Client: This site has a tryptophan on a strand, close in sequence to a pair of arginines. What are the molecules?

Consultant: The target is an SRPBCC family protein from Kocuria: MDMTVTRTGPARPADVWAHYEQLDLWSTWAPHLTRVRSDVRTLRPGAEGTVTAVGLIPVPFWVLTVQPSLWRWSWRVRLGPVALLLEHDVAPAAGGGCRAGITVHGPAPVLLAYRPLMSWALRRLVRVTTPG

The starting binder is a nanobody, numbered sequentially along its chain: QVQLQESGGGLVQAGGSLRLSCAASGSLSSIDFAGWYRQAPGKEREFVAAITSGGRTIYADSVKGRFTISRDNAKNTVYLQMNSLKPEDTAVYYCAVDPKGSRRHDYWGQGTQVTVSS

Structure prediction before any mutation:
Amino acid sequence: MDMTVTRTGPARPADVWAHYEQLDLWSTWAPHLTRVRSDVRTLRPGAEGTVTAVGLIPVPFWVLTVQPSLWRWSWRVRLGPVALLLEHDVAPAAGGGCRAGITVHGPAPVLLAYRPLMSWALRRLVRVTTPG
Amino acid sequence: QVQLQESGGGLVQAGGSLRLSCAASGSLSSIDFAGWYRQAPGKEREFVAAITSGGRTIYADSVKGRFTISRDNAKNTVYLQMNSLKPEDTAVYYCAVDPKGSRRHDYWGQGTQVTVSS
Repeated sequence: MDMTVTRTGPARPADVWAHYEQLDLWSTWAPHLTRVRSDVRTLRPGAEGTVTAVGLIPVPFWVLTVQPSLWRWSWRVRLGPVALLLEHDVAPAAGGGCRAGITVHGPAPVLLAYRPLMSWALRRLVRVTTPG
Repeated sequence: QVQLQESGGGLVQAGGSLRLSCAASGSLSSIDFAGWYRQAPGKEREFVAAITSGGRTIYADSVKGRFTISRDNAKNTVYLQMNSLKPEDTAVYYCAVDPKGSRRHDYWGQGTQVTVSS
């Protein structure tokens, strides 16, 4: 199953992208991801690591593509026996601000259960300010 | 256990085409993710293309529009069609798979050399 969630908001597209690029910022907009451990601090192809979901669940990840000039990136995560493939995009919105999207490939029950959390994280992401 | 054998590499002139094959022993239908990576001398191994069990594809920006990944479950084989080859595509190409239920991320093949002459 493929599922796409999008949100629009007032953040600048470059600020949304910066919040993807800087791994230590992930917990600031996706609060269900409580810890990120990685071999890198800045998102790059081939990066590996583990996010801790809801303070308890280790979720290994592998970054596949990072296209900063297009504000797109993709990665795999493994939630127990389940593998998910995620693609992220950011774009300017027609009325100003940004649009952020996540396309996820995986088992339908898992995607449907995860959709509310993805939607919540995206709503926070599209309202972020410039880091720093 | 999954064992991988790559084939189809070789020497080709710039602008030419090659088709890489990766034959998997074991059950390909249990593989969540199959892909191609490459490593040029003195460089890190980089992602090229991937295909999921549901047929979704992802490509590195440097190959998008030129390379096509596909799978044939009846032949237990993953392919990489490489068109419009450039000298910077010169590398050892590796097939990798991630079987369903595995705690390890990938099983890797031995690699096949692709050399693109100008």

All structures and binding effects here are computed, not measured.

Client: How does the starting design sit?

Consultant: Binder CDR3 meets that tryptophan, W62, and the arginines R76 and R78. CDR2 lies against target L85, E87 and H105, and framework F47 against target L64 and T65.

Client: The first round is R56→F + I58→Y. Binder R56 forms salt bridges with target D2 and E87 and contacts L85 and H105; binder I58 touches S74, L85 and E87. Which way would binding move?

Consultant: Sharply downward, by prediction, with no reliable pose. This arrangement may not tolerate losing the charge while gaining bulky rings. The starting design remains the current lead.

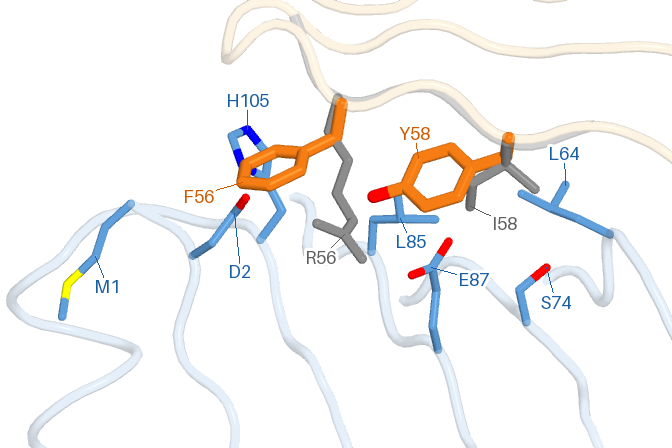
R56→F + I58→Y overlaid on the earlier pose near target D2, L85, E87 and H105, with old side chains gray, new ones orange and target residues blue. Throughout, dashed lines are the polar contacts of just the one model drawn; the description keeps to bonds found in a majority of the models.

Client: In CDR3, binder H105 touches target W62 and hydrogen-bonds to R76, while D106 has no stable partner. Would H105→I + D106→S strengthen the grip?

Consultant: Yes, predicted binding strengthens, and both carry forward. I105 lies against target P60, F61 and W62; S106 touches W62 and hydrogen-bonds to E48. Isoleucine plausibly suits that nonpolar patch, and serine avoids putting an acid beside E48. The pose also shifts: binder F33 gains W62 and Y37 gains P45 and G46, while contacts including binder D32's bridge to R78 go.

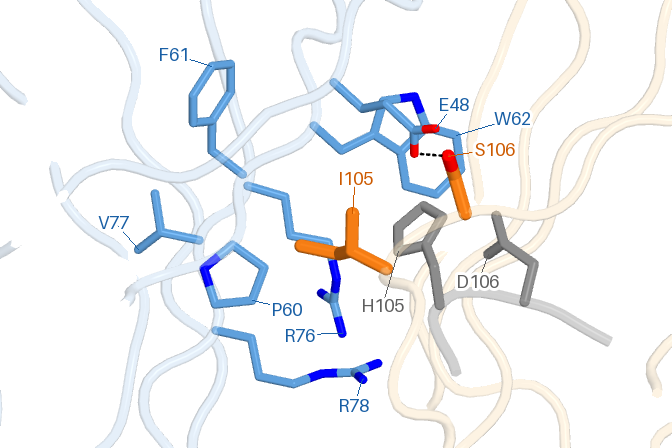
H105→I + D106→S with target E48, P60, F61 and W62.

Client: Binder G35 grazes target W62, and I58 now rests on L85. Should I prioritize G35→A + I58→Y?

Consultant: Yes, predicted binding rises greatly, making this the current lead. A35 meets W62, its methyl perhaps filling a gap, and Y58 keeps L85. Binder F33 also reaches L85, and Y37 hydrogen-bonds to the target's L64 backbone. Neither mutation can take sole credit.

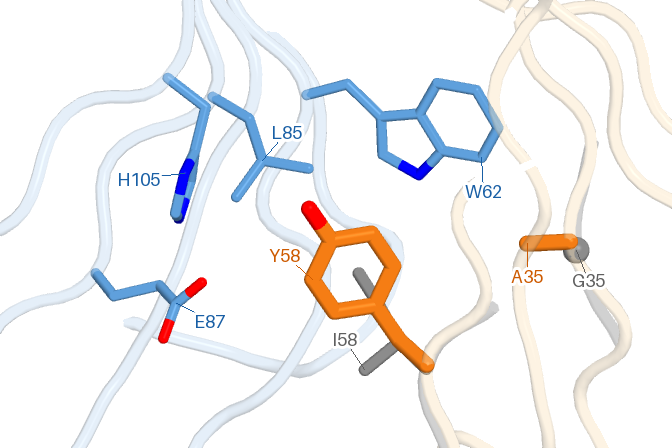
G35→A + I58→Y with target W62 and L85.

Client: Binder Y58 sits on target L85, and V97 only brushes W62. Is Y58→V + V97→S enhancing, neutral or detrimental?

Consultant: Strongly detrimental in the prediction. S97 stays marginal, V58 finds no lasting contact, and binder R56 stops leaning on target H105. Valine is probably too short to reach L85.

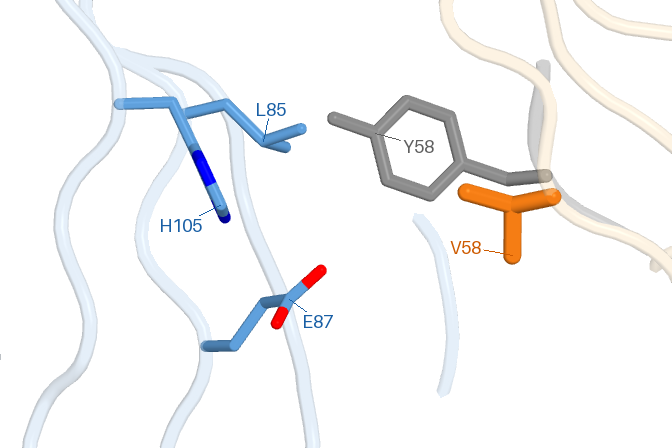
Y58→V with target L85, E87 and H105.

Client: Binder R104 bridges to target E48 and makes a backbone hydrogen bond with R78. With Y58 still on L85, what does Y58→W + R104→H do to the complex?

Consultant: Nothing notable to its predicted strength, so the current lead stays. W58 keeps L85 and hydrogen-bonds to target E87, while H104 hardly reaches E48 or R78. A gain may offset a loss, or both may matter little.

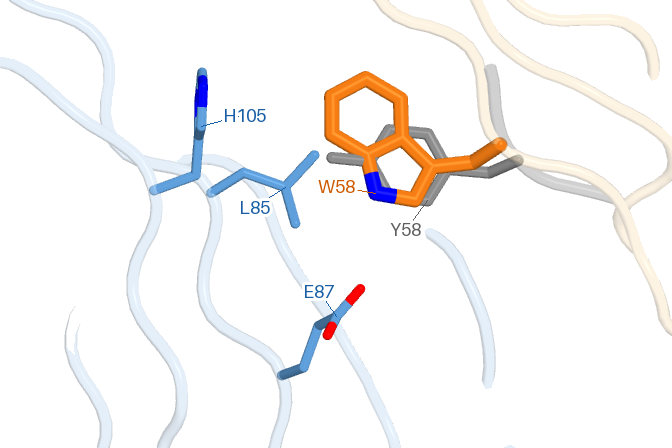
Y58→W with target L85 and E87.

Client: Binder D32 now pairs with target R76, and R104 with E48 and R78. Does D32→P + R104→G make a weaker binder?

Consultant: Yes, far weaker as modelled, without a credible pose. Both charges disappear, and proline's rigidity or glycine's flexibility could disturb the loops.

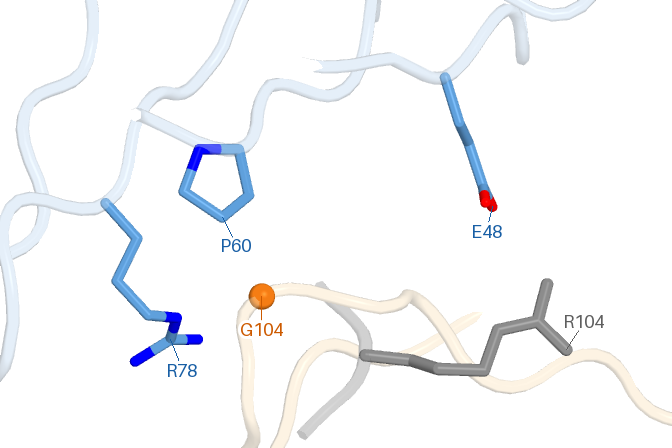
R104→G with target E48, P60 and R78.

Client: Binder R56 bridges to target D2 and hydrogen-bonds to target H105. Binder I105 contacts P60, F61, W62 and V77. Where would R56→K + I105→Y move binding?

Consultant: Far downward in the model, and no dependable pose emerges. Lysine keeps the charge but loses arginine's flat end, and tyrosine may crowd the patch that isoleucine fits.

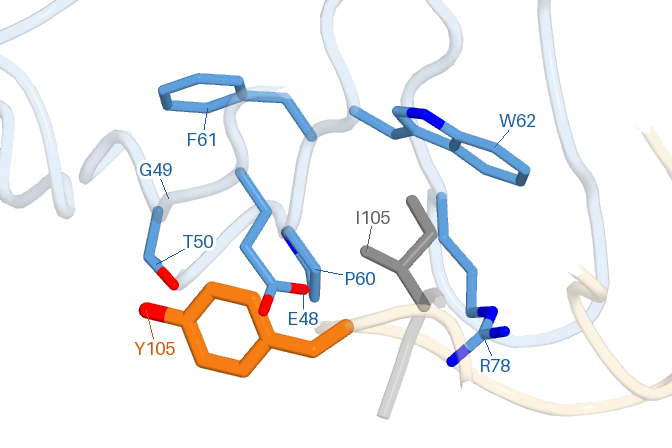
I105→Y overlaid on the earlier pose near target P60, F61 and W62.

Client: Binder A96 and D98 both touch target W62, and D98 bridges to R76 and R78. Would A96→I + D98→N tighten the grip?

Consultant: No, the predicted grip weakens severely, leaving the pose uncertain. Asparagine cannot balance the arginines' charge, and isoleucine may be too large beside W62.

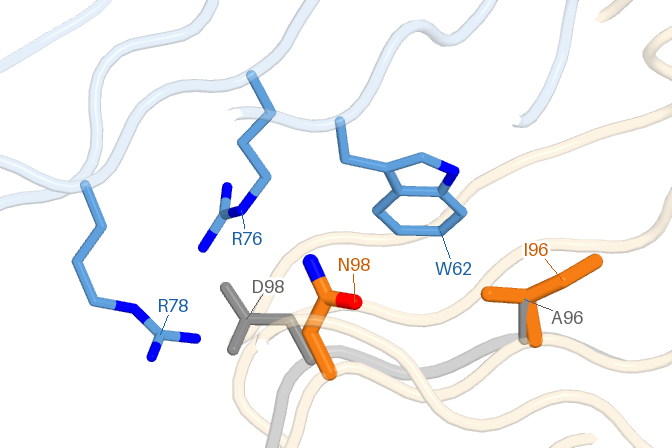
A96→I + D98→N with target W62, R76 and R78.

Client: Should I prioritize R104→G + I105→F? Those binder residues hold target E48 and R78, and the patch around P60, respectively.

Consultant: No, deprioritize it; predicted binding falls steeply and no pose is convincing. Glycine at 104 and a ring at 105 have each appeared in another large loss, so either could be responsible.

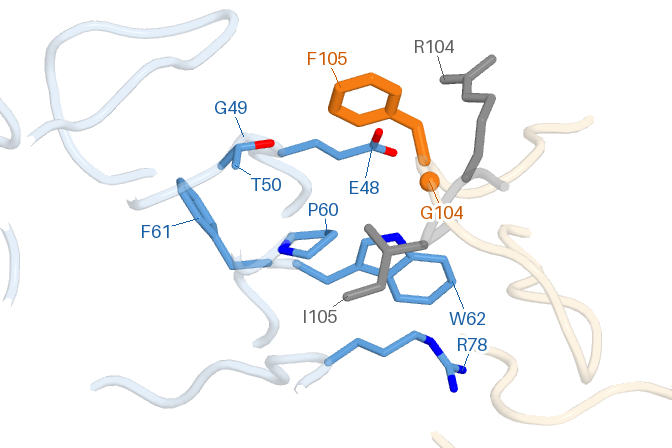
R104→G + I105→F with target E48, P60, W62 and R78.

Client: Binder D98 bridges to target R76 and R78, and S102 makes a backbone hydrogen bond with R78. How would you classify D98→S + S102→H?

Consultant: Detrimental, by prediction. S98 keeps W62 and hydrogen-bonds to R78, but the salt bridges vanish and H102 scarcely meets R78. Binder P99 gains a backbone bond to R78 as R104 loses one, and binder F33 and R56 lose packing. Neutral hydrogen bonds seem a poor substitute for charge here.

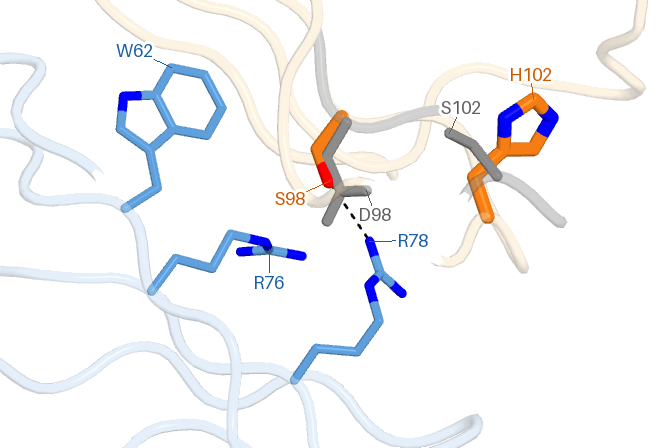
D98→S + S102→H with target W62, R76 and R78.

Client: What does D32→E + R104→Y do to the complex? Binder D32 pairs with target R76, and R104 with E48 and R78.

Consultant: It is predicted to weaken it greatly, with no trustworthy pose. The acid survives at 32, so charge there is not enough; its extra length or the ring at 104 may fit badly.

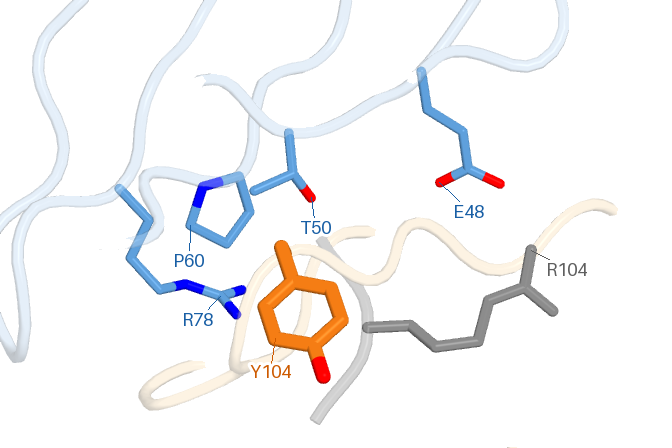
R104→Y overlaid on the earlier pose near target E48, P60 and R78.

Client: Binder F33 contacts target W62, L64, R76 and L85, while V97 skims W62. Does F33→Y + V97→Y give a weaker binder?

Consultant: Yes, much weaker in the model, which cannot place it reliably. A hydroxyl may be unwelcome in F33's largely nonpolar surroundings, or tyrosine may be too bulky at 97.

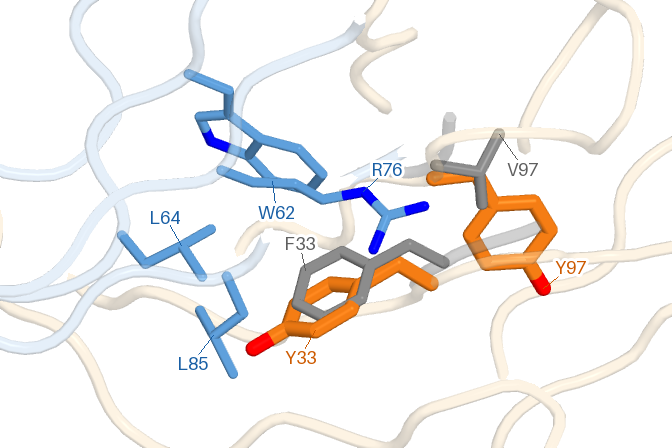
F33→Y + V97→Y with target W62, L64, R76 and L85.

Client: F33→G + R56→G replaces that same ring and the binder arginine touching target D2 and H105. Which direction does binding take?

Consultant: Steeply downward, as computed, with no settled pose. Glycine has no side chain to supply those contacts, and it may loosen both loops.

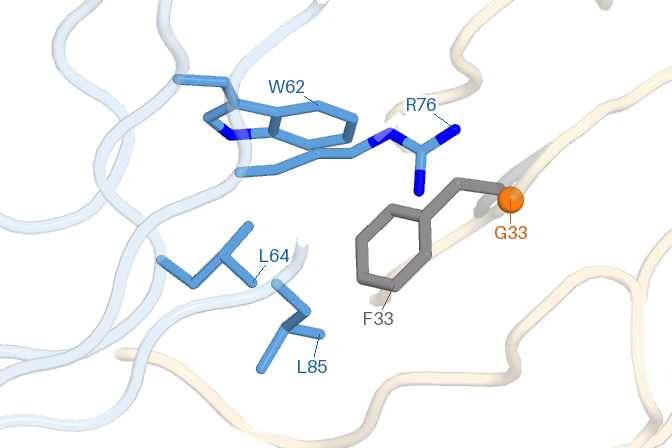
F33→G overlaid on the earlier pose near target W62, L64, R76 and L85.

Client: With binder D32 bridging to target R76 and Y58 on L85, would D32→Q + Y58→T strengthen the grip?

Consultant: No, the predicted grip weakens. Q32 only grazes R76 and R78, T58 has no steady partner, and binder F33 loses L85. Lost charge and shorter reach probably both count.

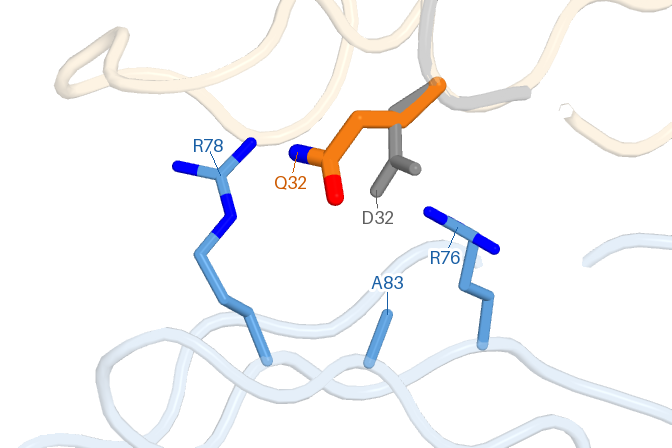
D32→Q with target R76 and R78.

Client: Binder R56 holds target D2 and H105, and D98 holds W62, R76 and R78. Should I prioritize R56→F + D98→E?

Consultant: Yes, predicted binding rises, and this becomes the current lead. E98 keeps the bridges and W62, and also lies along R78, plausibly through its extra length. F56 gives up D2 but rests on target H105. Binder Y58 gains L64 and a hydrogen bond to S74. That apparently outweighs the loss of binder R104's bridge to E48, F33's contact with L85 and Y37's bond to L64. F56 and Y58 fared badly together in the first round, so context seems to matter.

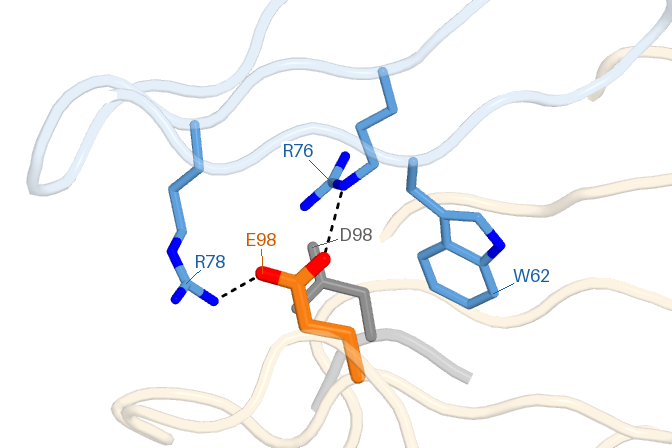
D98→E with target W62, R76 and R78.

Client: Binder F33 now touches target W62, L64 and R76, and E98 bridges to both arginines. Is F33→Y + E98→P enhancing, neutral or detrimental?

Consultant: Highly detrimental, by prediction, with the pose unresolved. Proline removes the acid and constrains CDR3. Tyrosine at 33 is again suspect, though never tried alone.

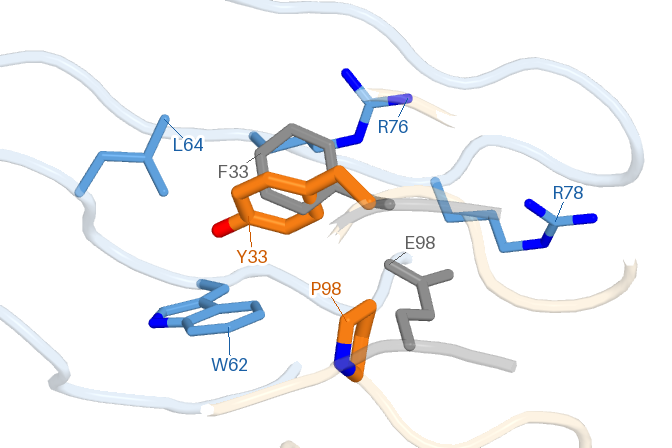
F33→Y + E98→P with target W62, L64, R76 and R78.

Client: Binder F56 rests on target H105, and E98 on W62 and the arginines. What does F56→E + E98→S do to the complex?

Consultant: It weakens it greatly in the model. E56 finds no stable contact, perhaps repelled by target D2 and E87. S98 keeps W62 and hydrogen-bonds to R78, without salt bridges. Binder Y58 loses L64 and its S74 bond, and gains at binder Y37 and I105 do not compensate.

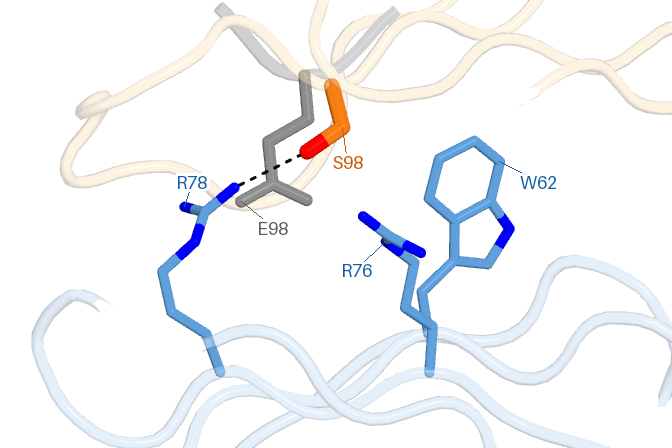
E98→S with target W62, R76 and R78.

Client: Binder Y58 contacts target L64, S74, L85 and E87, hydrogen-bonding to S74, while A96 touches W62. Does Y58→F + A96→V make a weaker binder?

Consultant: Yes, far weaker by prediction. F58 keeps L64 and L85 but loses S74 and E87, suggesting the hydroxyl matters. V96 still touches W62, though its bulk might nudge the binder; framework E44 loses its bridge to target R44. The contacts only partly explain so large a drop.

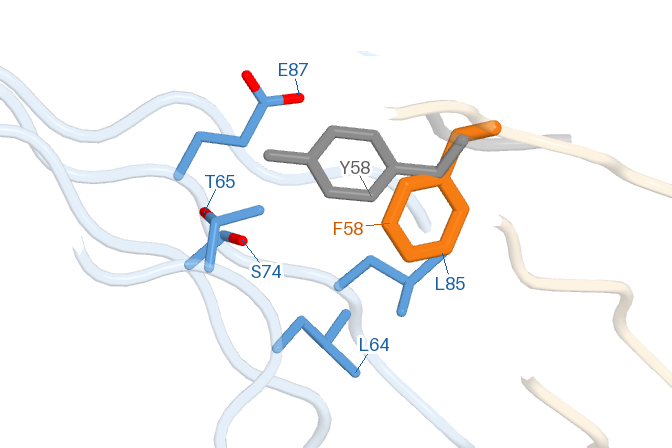
Y58→F with target L64, S74, L85 and E87.

Client: Which design is best overall?

Consultant: The one carrying G35→A + R56→F + I58→Y + D98→E + H105→I + D106→S: QVQLQESGGGLVQAGGSLRLSCAASGSLSSIDFAAWYRQAPGKEREFVAAITSGGFTYYADSVKGRFTISRDNAKNTVYLQMNSLKPEDTAVYYCAVEPKGSRRISYWGQGTQVTVSS

Its modelled interface is confident, and it is predicted to bind far better than the start.

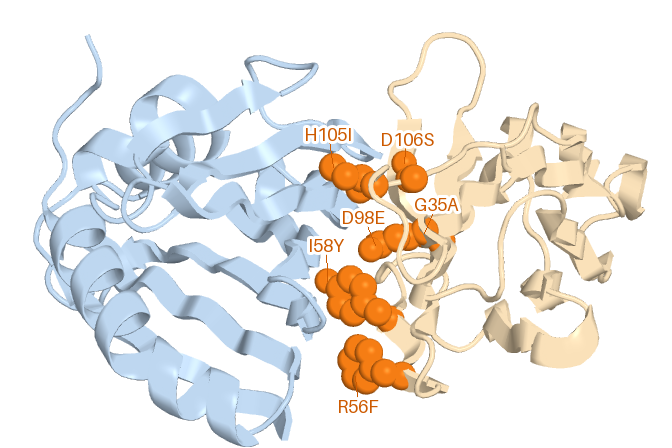
The whole final complex, target pale blue and binder pale orange, with side chains that differ from the start as orange spheres.

Client: What does this target want from a binder?

Consultant: The predictions favor close packing around target W62, with phenylalanine at binder 33, alanine at 35 and 96, isoleucine at 105, and serine at 106 bonding to E48. They favor acids facing R76 and R78: aspartate at binder 32 and glutamate at 98. Binder 58 suits a large ring with a hydrogen-bond donor, tyrosine or perhaps tryptophan, over target L85. Phenylalanine at 56 suits target H105 in the later designs, and framework Y37 and F47 extend the interface over target P45, G46, L64 and T65.

They disfavor uncharged residues at binder 32 or 98, short side chains at 58, glycine or tyrosine at 33 or 104, extra bulk at 96 or 105, and an acid at 56. Every mutation comes paired with another, so these single-position preferences remain inferences.